# Fitting an antibody to a histidine-bearing loop on a cupin domain

A histidine sits in a short surface loop, with two aspartates just before it and an arginine just after. It marks the binding site on our target, a cupin type-2 domain-containing protein from Chloroflexota. The binder is an antibody Fv, made of heavy and light variable domains. Every structure and outcome here is computed rather than measured.

Target sequence: MTTLTQLEWRTMADDHRYLIRDMALGDTTISETVLHPDQSTKGHAHPWPEVYLCNAGEGTLYLDHDGGHPLVAGARYVIPGGVHHRVSTVKGVTFTCVFEGPRR

Starting design: VH: EVKLDETGGGLVQPGRPMKLSCVASGFDFSDEYMNWVRQSPEKGLEWVAQILPSEFNSETYYSDSVKGRFTISRDDSKSSVYLQMNNLRVEDMGIYYCTGEEGYTDYWGQGTSVTVSS VL: DVVMTQTPLSLPVSLGDQASISCRSSQSLDLFGLINLLRWYLQKPGQSPKVLIYKASERLSGVPDRFSGSGSGTDFTLKISRVEAEDLGVYFCSQDFRRPWTFGGGTKLEIK

Structure prediction before any mutation:
């Protein structure tokens, strides 16, 4: 029996800054963020690497001790483990993050 | 229980300065964007200024009508936000609210009245 | 700046009536086809504004289900299915799509 299931999102945040939703696929977390215009994510760091895939809009990805990097549709980044990162936008941006393990 | 208490309003002559203060309690002040919004019969509700958390270097933003004359600032150790208003004009009069937000629940103080009259 | 236009300015009603308030924005408030960044506020006499509806149609916790928001893009509506005395006051729409955040001119809901 073949089953195709739709994504099963869990809302992690829904406030004036952003909508963040996560899905687990085995030990992998797939996360989608909609960052509202004129907002920024809170920065954080973790020991494992994280993939960033920009879906639409435009923003800036800020890394620890580094200048901003453009986060535009089609951009694909791997953030090394231990690197503090955050995103800001003027007009809004939506992006997917992929990382191993649960959100911590 | 979130509380925002504005003080410092009153009567002032055009061209003179005034400083408003707002003391916050009941939420994590240091993590939150803070705003001033004013209300007058002629112009209704107007966003005036915003200050970001220290995580974002407490960056400030102003409406065009007050830019260069007003300065928003914060003191996280006192859970306070301030609005220094210089060179006040008659069109600046109204009730000034300090606002913050948790989720989609925004919190407004009771307001402090600013009257600009010669 | 995004200009918010509310109609009517005054809405006299009897208790139990349905009320409908319109809000138009000069620019689309739609974010990626997913969210409309419009809020509805109620300001009761002598009080500061309080949010009722966010994202155009989502009721804040504790807001009665007789309040409903609808619309997308540039045209939005707040409906009250059966007006109660506690619903009286001035209603504002606002956009949180971009700085400067702007408000509608208000609609006073009052007993005729």
């Amino acid at each position: 029996m073949t089953t195709l299931t739709q994504l099963e999102w869990r809302t992690m945040a829904d406030d004036h800054r952003y909508l963040i939703r996560d899905m687990a696929l085995g030990d992998t977390t797939i996360s989608e963020t909609v960052l509202h215009p004129d907002q920024s994510t809170k920065g954080h760091a973790h020991p494992w690497p994280e993939v960033y895939l920009c879906n639409a809009g435009e923003g800036t990805l800020y890394l620890d001790h580094d200048g901003g990097h453009p986060l535009v549709a089609g951009a694909r980044y791997v953030i090394p483990g231990g690197v503090h990162h955050r995103v800001s936008t003027v007009k809004g941006v939506t992006f997917t993050c992929v990382f191993e393990g649960p959100r911590r | 229980e979130v509380k925002l208490d504005e003080t410092g309003g009153g009567l002032v002559q055009p061209g003179r300065p005034m400083k408003l203060s707002c003391v916050a309690s009941g939420f994590d002040f240091s993590d939150e964007y803070m705003n001033w919004v004013r209300q007058s019969p002629e112009k209704g509700l107007e966003w005036v200024a915003q200050i970001l958390p220290s995580e974002f270097n407490s960056e400030t933003y102003y409406s065009d009508s007050v830019k260069g004359r007003f300065t928003i600032s914060r003191d996280d150790s006192k859970s306070s936000v301030y609005l220094q208003m210089n060179n006040l004009r008659v069109e600046d009069m109204g009730i000034y609210y300090c606002t913050g937000e948790e989720g989609y629940t925004d919190y407004w103080g009771q307001g402090t009245s600013v009257t600009v009259s010669s | 700046d995004v200009v918010m236009t509310q109609t009517p300015l005054s809405l006299p009603v009897s208790l139990g009536d349905q009320a409908s308030i319109s809000c138009r924005s000069s620019q689309s408030l739609d974010l990626f086809g997913l969210i409309n960044l419009l809020r509805w506020y109620l300001q009761k006499p002598g009080q500061s504004p309080k949010v009722l509806i966010y994202k155009a149609s989502e009721r804040l916790s504790g807001v009665p289900d007789r309040f409903s928001g609808s619309g997308s893009g540039t045209d939005f509506t707040l409906k009250i299915s059966r007006v109660e005395a506690e619903d009286l006051g001035v209603y504002f729409c606002s956009q949180d799509f971009r700085r400067p955040w702007t408000f509608g001119g208000g609609t006073k809901l009052e007993i005729k």

Binder residues carry the prefix H: or L: for the heavy or light chain, and unprefixed residues belong to the target. Numbering runs sequentially along each chain and follows no antibody scheme. Each step mutates the incumbent, the best design so far, and is compared with it.

In the starting model, the heavy-chain binding loops (CDRs) meet the stretch from Asp14 to Arg17 and reach across to Ser40, Thr41 and Lys42. The light chain covers Val34, His36, Pro37 and Asp38, with L:Phe32 lying against a patch that includes Ala56 and Val93.

## The loops that face the target

Problem 1. Is a variant combining L:leucine 31 to methionine, L:arginine 39 to phenylalanine and L:arginine 99 to serine worth pursuing for binding?

Solution. No, it is predicted to bind far worse, and the incumbent stays. In the starting design, L:Leu31 rests against Val34, His36 and Pro37, L:Arg39 grazes His16, and L:Arg99 holds Asp38 through hydrogen bonds and a salt bridge. The variant cannot be placed reliably on the target, so its contacts are unknown. Serine cannot form that salt bridge, but the loss cannot be assigned to any one mutation.

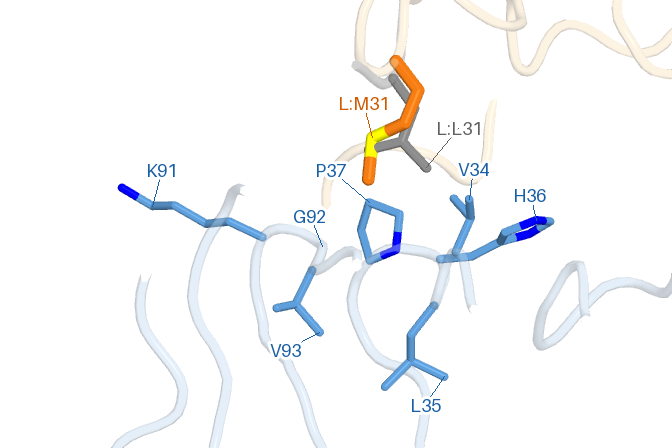
L:leucine 31 to methionine, laid onto the earlier pose near Val34, His36 and Pro37, with the old side chain gray, the new one orange and target residues blue. Dashes in these pictures mark polar contacts in a single prediction; a bond that most other predictions lack is treated as absent in the text.

Problem 2. True or false: H:phenylalanine 56 to tyrosine would boost the binder's affinity for the target.

Solution. True, predicted affinity goes up, and this variant becomes the incumbent. In CDR-H2, the phenylalanine lies against Ser40, Thr41 and Arg86. Tyrosine keeps the Ser40 contact, gives up the other two and forms a hydrogen bond to Arg17. These surroundings are polar, so a ring bearing a hydroxyl plausibly suits them better than a bare one.

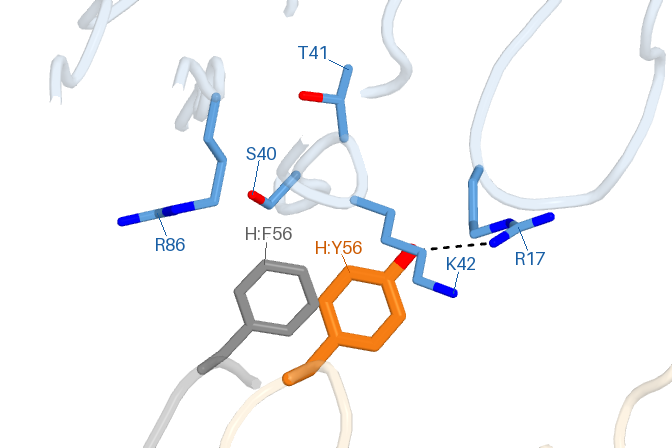
H:phenylalanine 56 to tyrosine, with Arg17, Ser40, Thr41 and Arg86.

Problem 3. Does H:tyrosine 104 to glycine favour binding or disfavour it?

Solution. It strongly disfavours it in the prediction, and is dropped. This CDR-H3 tyrosine lies along Asp14, Asp15 and His16 and hydrogen-bonds to the backbone of Asp15. With glycine, no dependable binding arrangement emerges. Removing the side chain takes away a broad contact surface and may also loosen the loop.

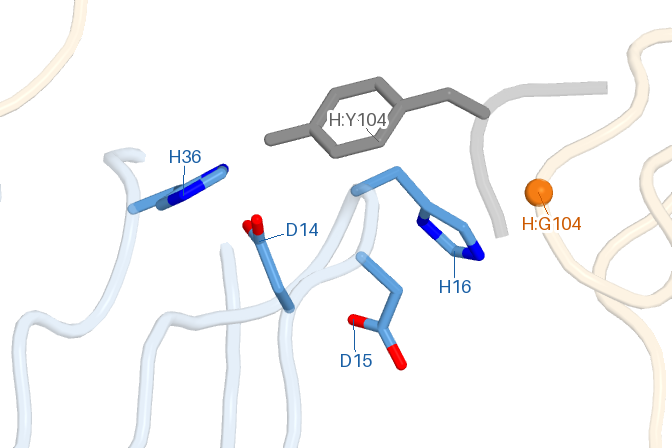
H:tyrosine 104 to glycine, laid onto the earlier pose beside Asp14, Asp15, His16 and His36.

## The heavy chain around the contact surface

Problem 4. Where does the H:serine 54 to lysine variant land relative to the incumbent?

Solution. Above it in predicted binding, so H:Lys54 is carried forward. Neither residue makes lasting contact with the target from this CDR-H2 position, and elsewhere H:Tyr104 loses its contact with His16. The contacts do not explain the gain.

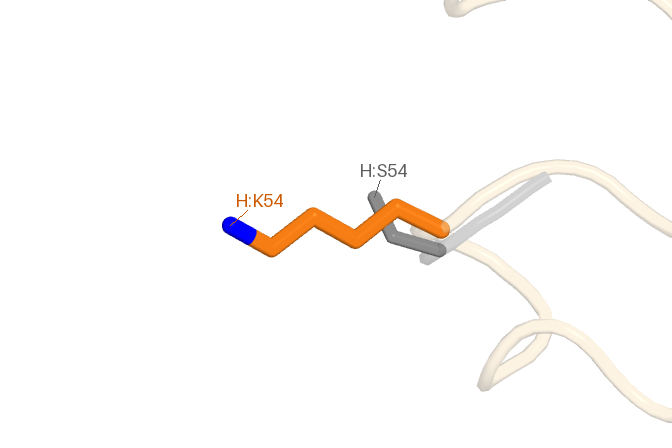
H:serine 54 to lysine, with no target residue close enough to draw.

Problem 5. Tell me whether H:aspartate 106 to serine affects how the binder binds the target.

Solution. It seems to: modelled binding improves, and H:Ser106 joins the incumbent. This CDR-H3 position has no persistent target contact before or after, but other residues shift. H:Tyr33 gains a hydrogen bond to Gln39. H:Tyr104 recovers His16 while losing a hydrogen bond to Asp14 and a contact with His36. The benefit may be indirect, through loop shape or less negative charge on a loop that faces two aspartates.

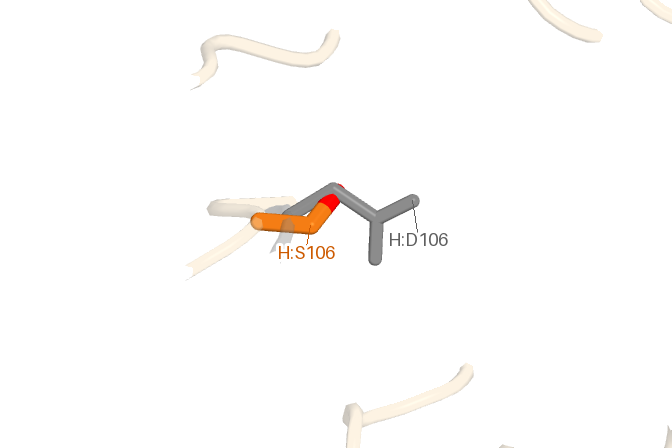
H:aspartate 106 to serine, with no target residue near enough to appear.

## The patches around Val34 and Ser40

Problem 6. After L:leucine 31 to arginine, how well does this binder bind?

Solution. Far less well than before, the model predicts, so leucine stays. From CDR-L1, leucine covers Val34, His36 and Pro37. Arginine keeps only Pro37 and reaches to the backbone of Lys91 for a hydrogen bond, while H:Tyr104 gains hydrogen bonds to Asp14 and His36. The new bonds apparently cannot make up for replacing a snug hydrophobic group with a long, charged one.

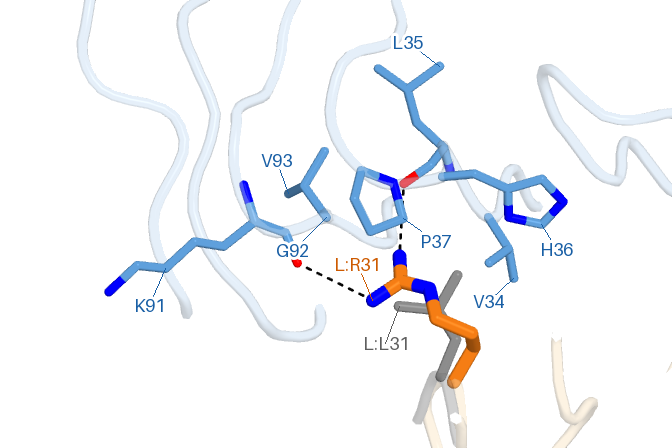
L:leucine 31 to arginine, with Val34, His36, Pro37 and Lys91.

Problem 7. Is the H:tyrosine 56 to phenylalanine variant worth pursuing for binding?

Solution. No, it is expected to bind worse, and tyrosine is retained. In the incumbent, H:Tyr56 touches Ser40 and hydrogen-bonds to both Arg17 and the Ser40 backbone. Phenylalanine rests on Ser40 and Thr41 without those bonds. This reverses step 2 in a changed background, and both comparisons point to the value of the hydroxyl.

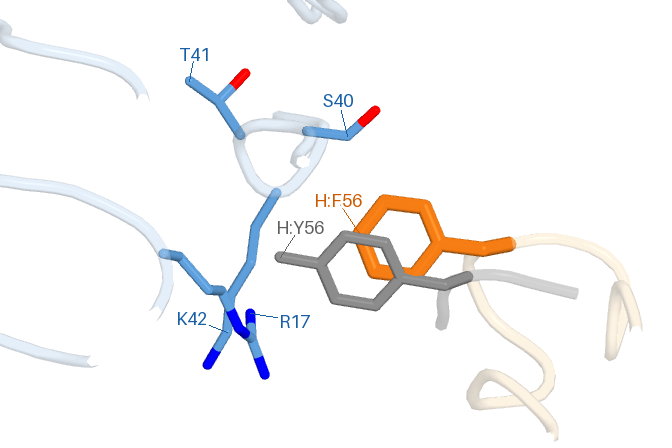
H:tyrosine 56 to phenylalanine, with Arg17, Ser40 and Thr41.

Problem 8. True or false: H:tyrosine 104 to phenylalanine, L:phenylalanine 32 to methionine and L:leucine 37 to glycine would together boost affinity.

Solution. False; computed affinity falls sharply, and none is kept. The variant yields no trustworthy model of the complex. It removes the hydroxyl from H:Tyr104, which bonds to the Asp15 backbone, and the L:Leu37 side chain, which touches His36. It also replaces the L:Phe32 ring, which spans Val34, Ala56, Gly57, Gly92, Val93 and Thr94. Any of these could matter, and this step cannot separate them.

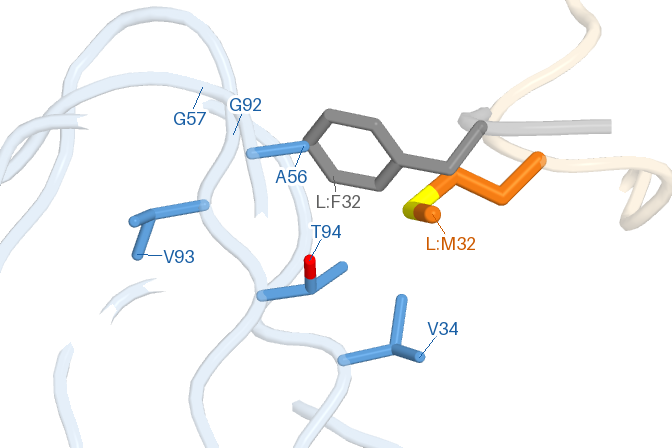
L:phenylalanine 32 to methionine, with Val34, Ala56, Gly57, Gly92, Val93 and Thr94.

## CDR-H3 and the His16 loop

Problem 9. Does H:glycine 103 to phenylalanine favour binding or disfavour it?

Solution. It disfavours it, according to the prediction, and glycine stays. The glycine makes a backbone-to-backbone hydrogen bond with His16. Phenylalanine loses that bond and only brushes Asp14, Asp15 and His16. A bulky ring probably prevents the two backbones from approaching closely.

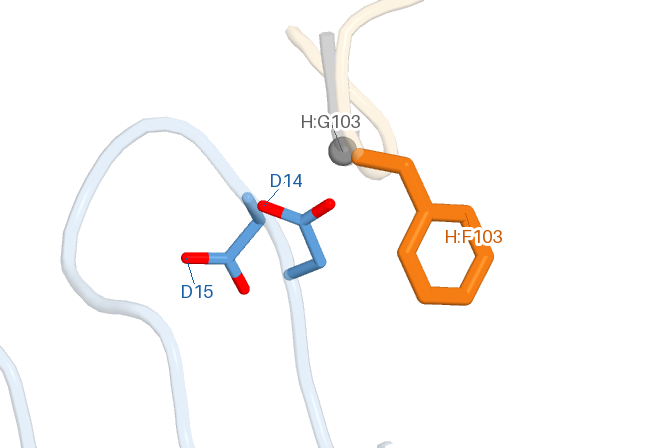
H:glycine 103 to phenylalanine, beside Asp14 and Asp15.

Problem 10. Where does the H:tyrosine 104 to serine variant land relative to the incumbent?

Solution. Far below it in predicted binding, so the incumbent stands. As with glycine, the model finds no convincing placement. Serine has a hydroxyl, but it is probably too short to reach the Asp15 backbone as tyrosine does, or to cover Asp14 through His16. A hydroxyl alone seems insufficient.

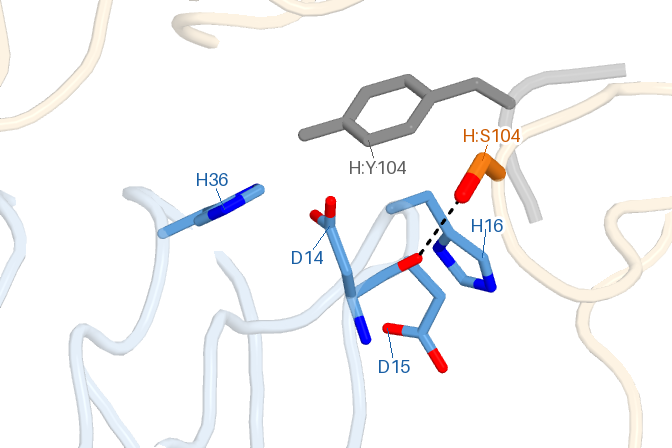
H:tyrosine 104 to serine, with Asp14, Asp15, His16 and His36.

Problem 11. Tell me whether H:tyrosine 104 to tryptophan, L:leucine 60 to glutamate and L:tryptophan 101 to tyrosine together affect binding.

Solution. They seem to: predicted binding improves, and all three enter the incumbent. H:Trp104 covers Asp14, Asp15 and His16 and extends to His36. It trades tyrosine's bond to the Asp15 backbone for hydrogen bonds with the side chain and backbone of Asp14. Position L:60 in CDR-L2 makes no lasting target contact, and L:101 in CDR-L3 skims Gln39 with either residue. A larger ring that can still donate a hydrogen bond is a plausible explanation, but tryptophan is not tested alone, so the credit belongs to the group.

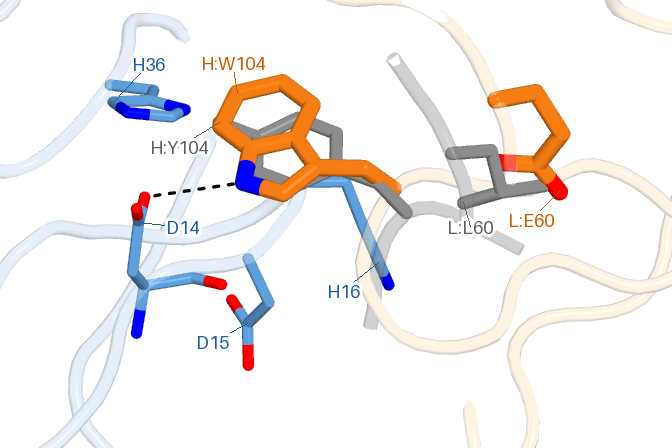
H:tyrosine 104 to tryptophan and L:leucine 60 to glutamate, with Asp14, Asp15, His16 and His36.

## CDR-L1 and the heavy-chain contacts

Problem 12. After L:leucine 34 to arginine, how well does this binder bind?

Solution. Probably about as well as before, by the model's estimate, so leucine remains. It only just reaches Val34. Arginine forms a salt bridge with Glu32 but also comes close to the positive charge of Arg21, and the attraction and repulsion may cancel. Elsewhere, H:Tyr56 settles against Arg17.

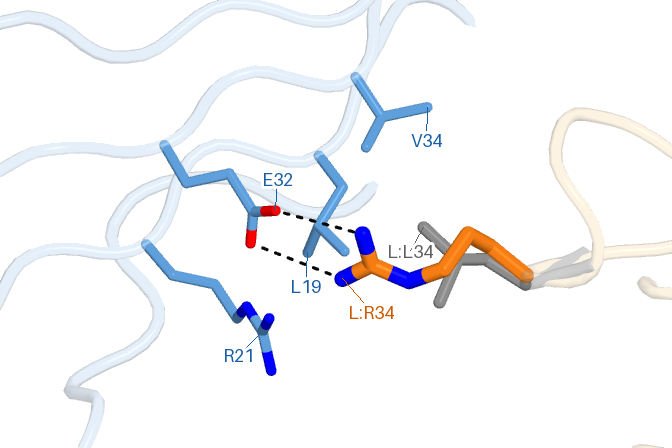
L:leucine 34 to arginine, with Leu19, Arg21, Glu32 and Val34.

Problem 13. Is a variant with H:glycine 103 to alanine, L:leucine 34 to tyrosine and L:arginine 99 to serine worth pursuing for binding?

Solution. No, its predicted binding is far worse, and it is discarded. H:Ala103 preserves the backbone bond to His16, and L:Tyr34 makes fuller contact than leucine, resting on Leu19 and Val34. L:Ser99 still bonds to Asp38 through its own backbone but loses arginine's bond to the Asp38 backbone. L:Ile35 also slips off His36. These modest changes do not clearly explain so large a drop. L:Ser99 appears in step 1 as well, which makes it suspect, though it is never isolated.

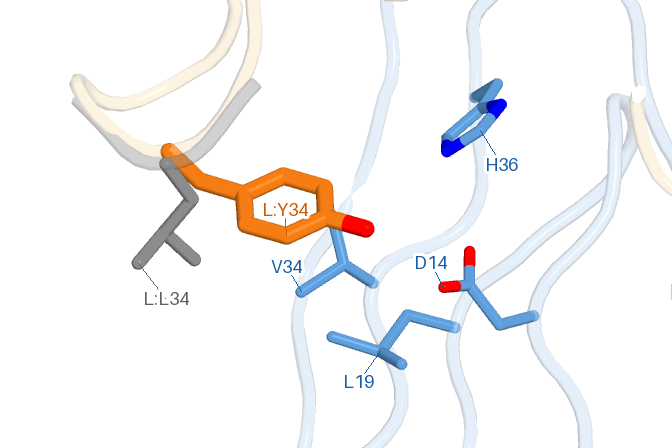
L:leucine 34 to tyrosine, with Asp14, Leu19, Val34 and His36.

Problem 14. True or false: H:tyrosine 56 to leucine, H:tryptophan 104 to leucine and L:leucine 31 to valine would together raise affinity.

Solution. False; modelled affinity goes down, and the incumbent holds. H:Leu56 touches Ser40 but makes none of tyrosine's hydrogen bonds. H:Leu104 keeps contact with Asp14 and Asp15 but loses His16, His36 and the bonds to Asp14. L:Val31 retains Pro37 but no longer reaches Val34 or His36. Each smaller side chain gives something up, and their shares of the loss are unknown.

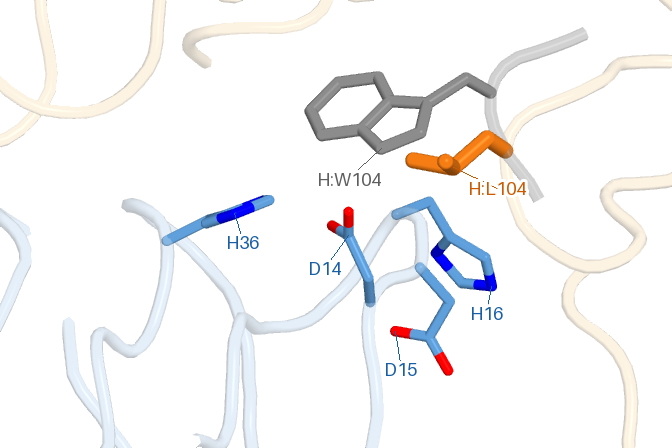
H:tryptophan 104 to leucine, with Asp14, Asp15, His16 and His36.

Problem 15. Does H:tyrosine 33 to leucine favour binding or disfavour it?

Solution. It is predicted to disfavour it, so tyrosine stays. From CDR-H1, tyrosine lies against His16 and Arg17 and hydrogen-bonds to Gln39. Leucine keeps only His16, probably because it lacks both the reach and the polar tip.

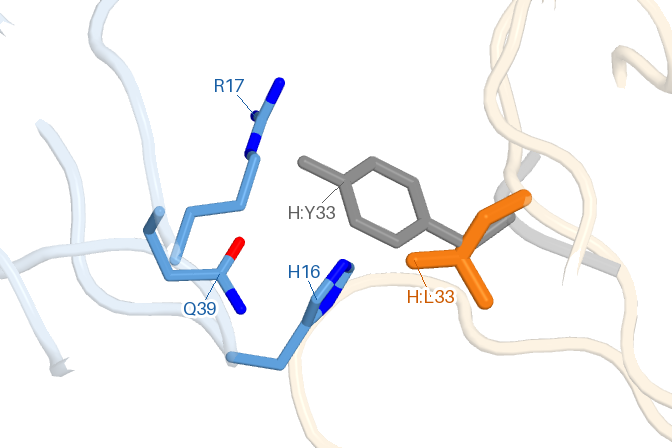
H:tyrosine 33 to leucine, with His16, Arg17 and Gln39.

## The resulting complex

The best design overall comes from step 11. It differs from the start at H:Lys54, H:Tyr56, H:Trp104, H:Ser106, L:Glu60 and L:Tyr101. It is predicted to bind far better than the starting design, and its interface is modelled with confidence.

Final design: VH: EVKLDETGGGLVQPGRPMKLSCVASGFDFSDEYMNWVRQSPEKGLEWVAQILPKEYNSETYYSDSVKGRFTISRDDSKSSVYLQMNNLRVEDMGIYYCTGEEGWTSYWGQGTSVTVSS VL: DVVMTQTPLSLPVSLGDQASISCRSSQSLDLFGLINLLRWYLQKPGQSPKVLIYKASERESGVPDRFSGSGSGTDFTLKISRVEAEDLGVYFCSQDFRRPYTFGGGTKLEIK

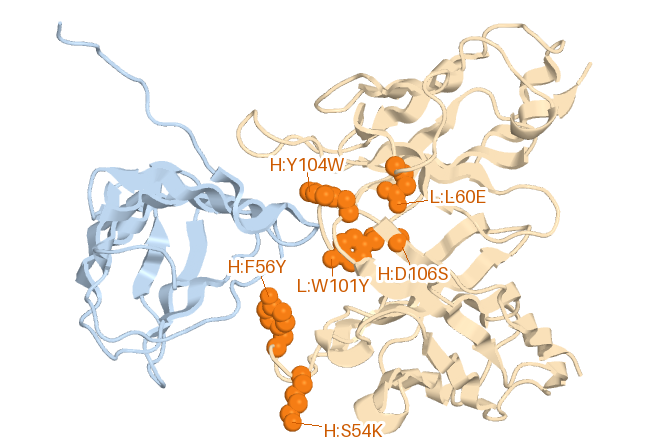
The whole final complex, with the target pale blue, the binder pale orange and the side chains that differ from the start as orange spheres.

## What this target wants

Around the His16 loop, the predictions favour aromatic side chains that can also form hydrogen bonds. That means tyrosine at H:33 for His16, Arg17 and Gln39, tyrosine at H:56 for Arg17 and Ser40, and a large ring at H:104 along Asp14 to His16. Tryptophan fills that place in the best design, though it arrives with other mutations. Glycine at H:103 lets the binder's backbone pair with that of His16.

On the light-chain side, the predictions favour hydrophobic cover, most clearly leucine at L:31 over Val34, His36 and Pro37. L:Phe32, L:Leu37 and L:Arg99 look worth preserving, although they are changed only in combinations. The final model also has salt bridges from H:Glu55 to Arg17 and from L:Lys55 to Asp14, neither tested by mutation. Away from direct contact, H:Lys54 and H:Ser106 are favoured for uncertain reasons.

The predictions argue against tiny side chains at H:104, a bulky ring at H:103, arginine at L:31, and purely nonpolar replacements for the tyrosines at H:33 and H:56. A new salt bridge from L:34, made beside a like charge, brings no predicted gain.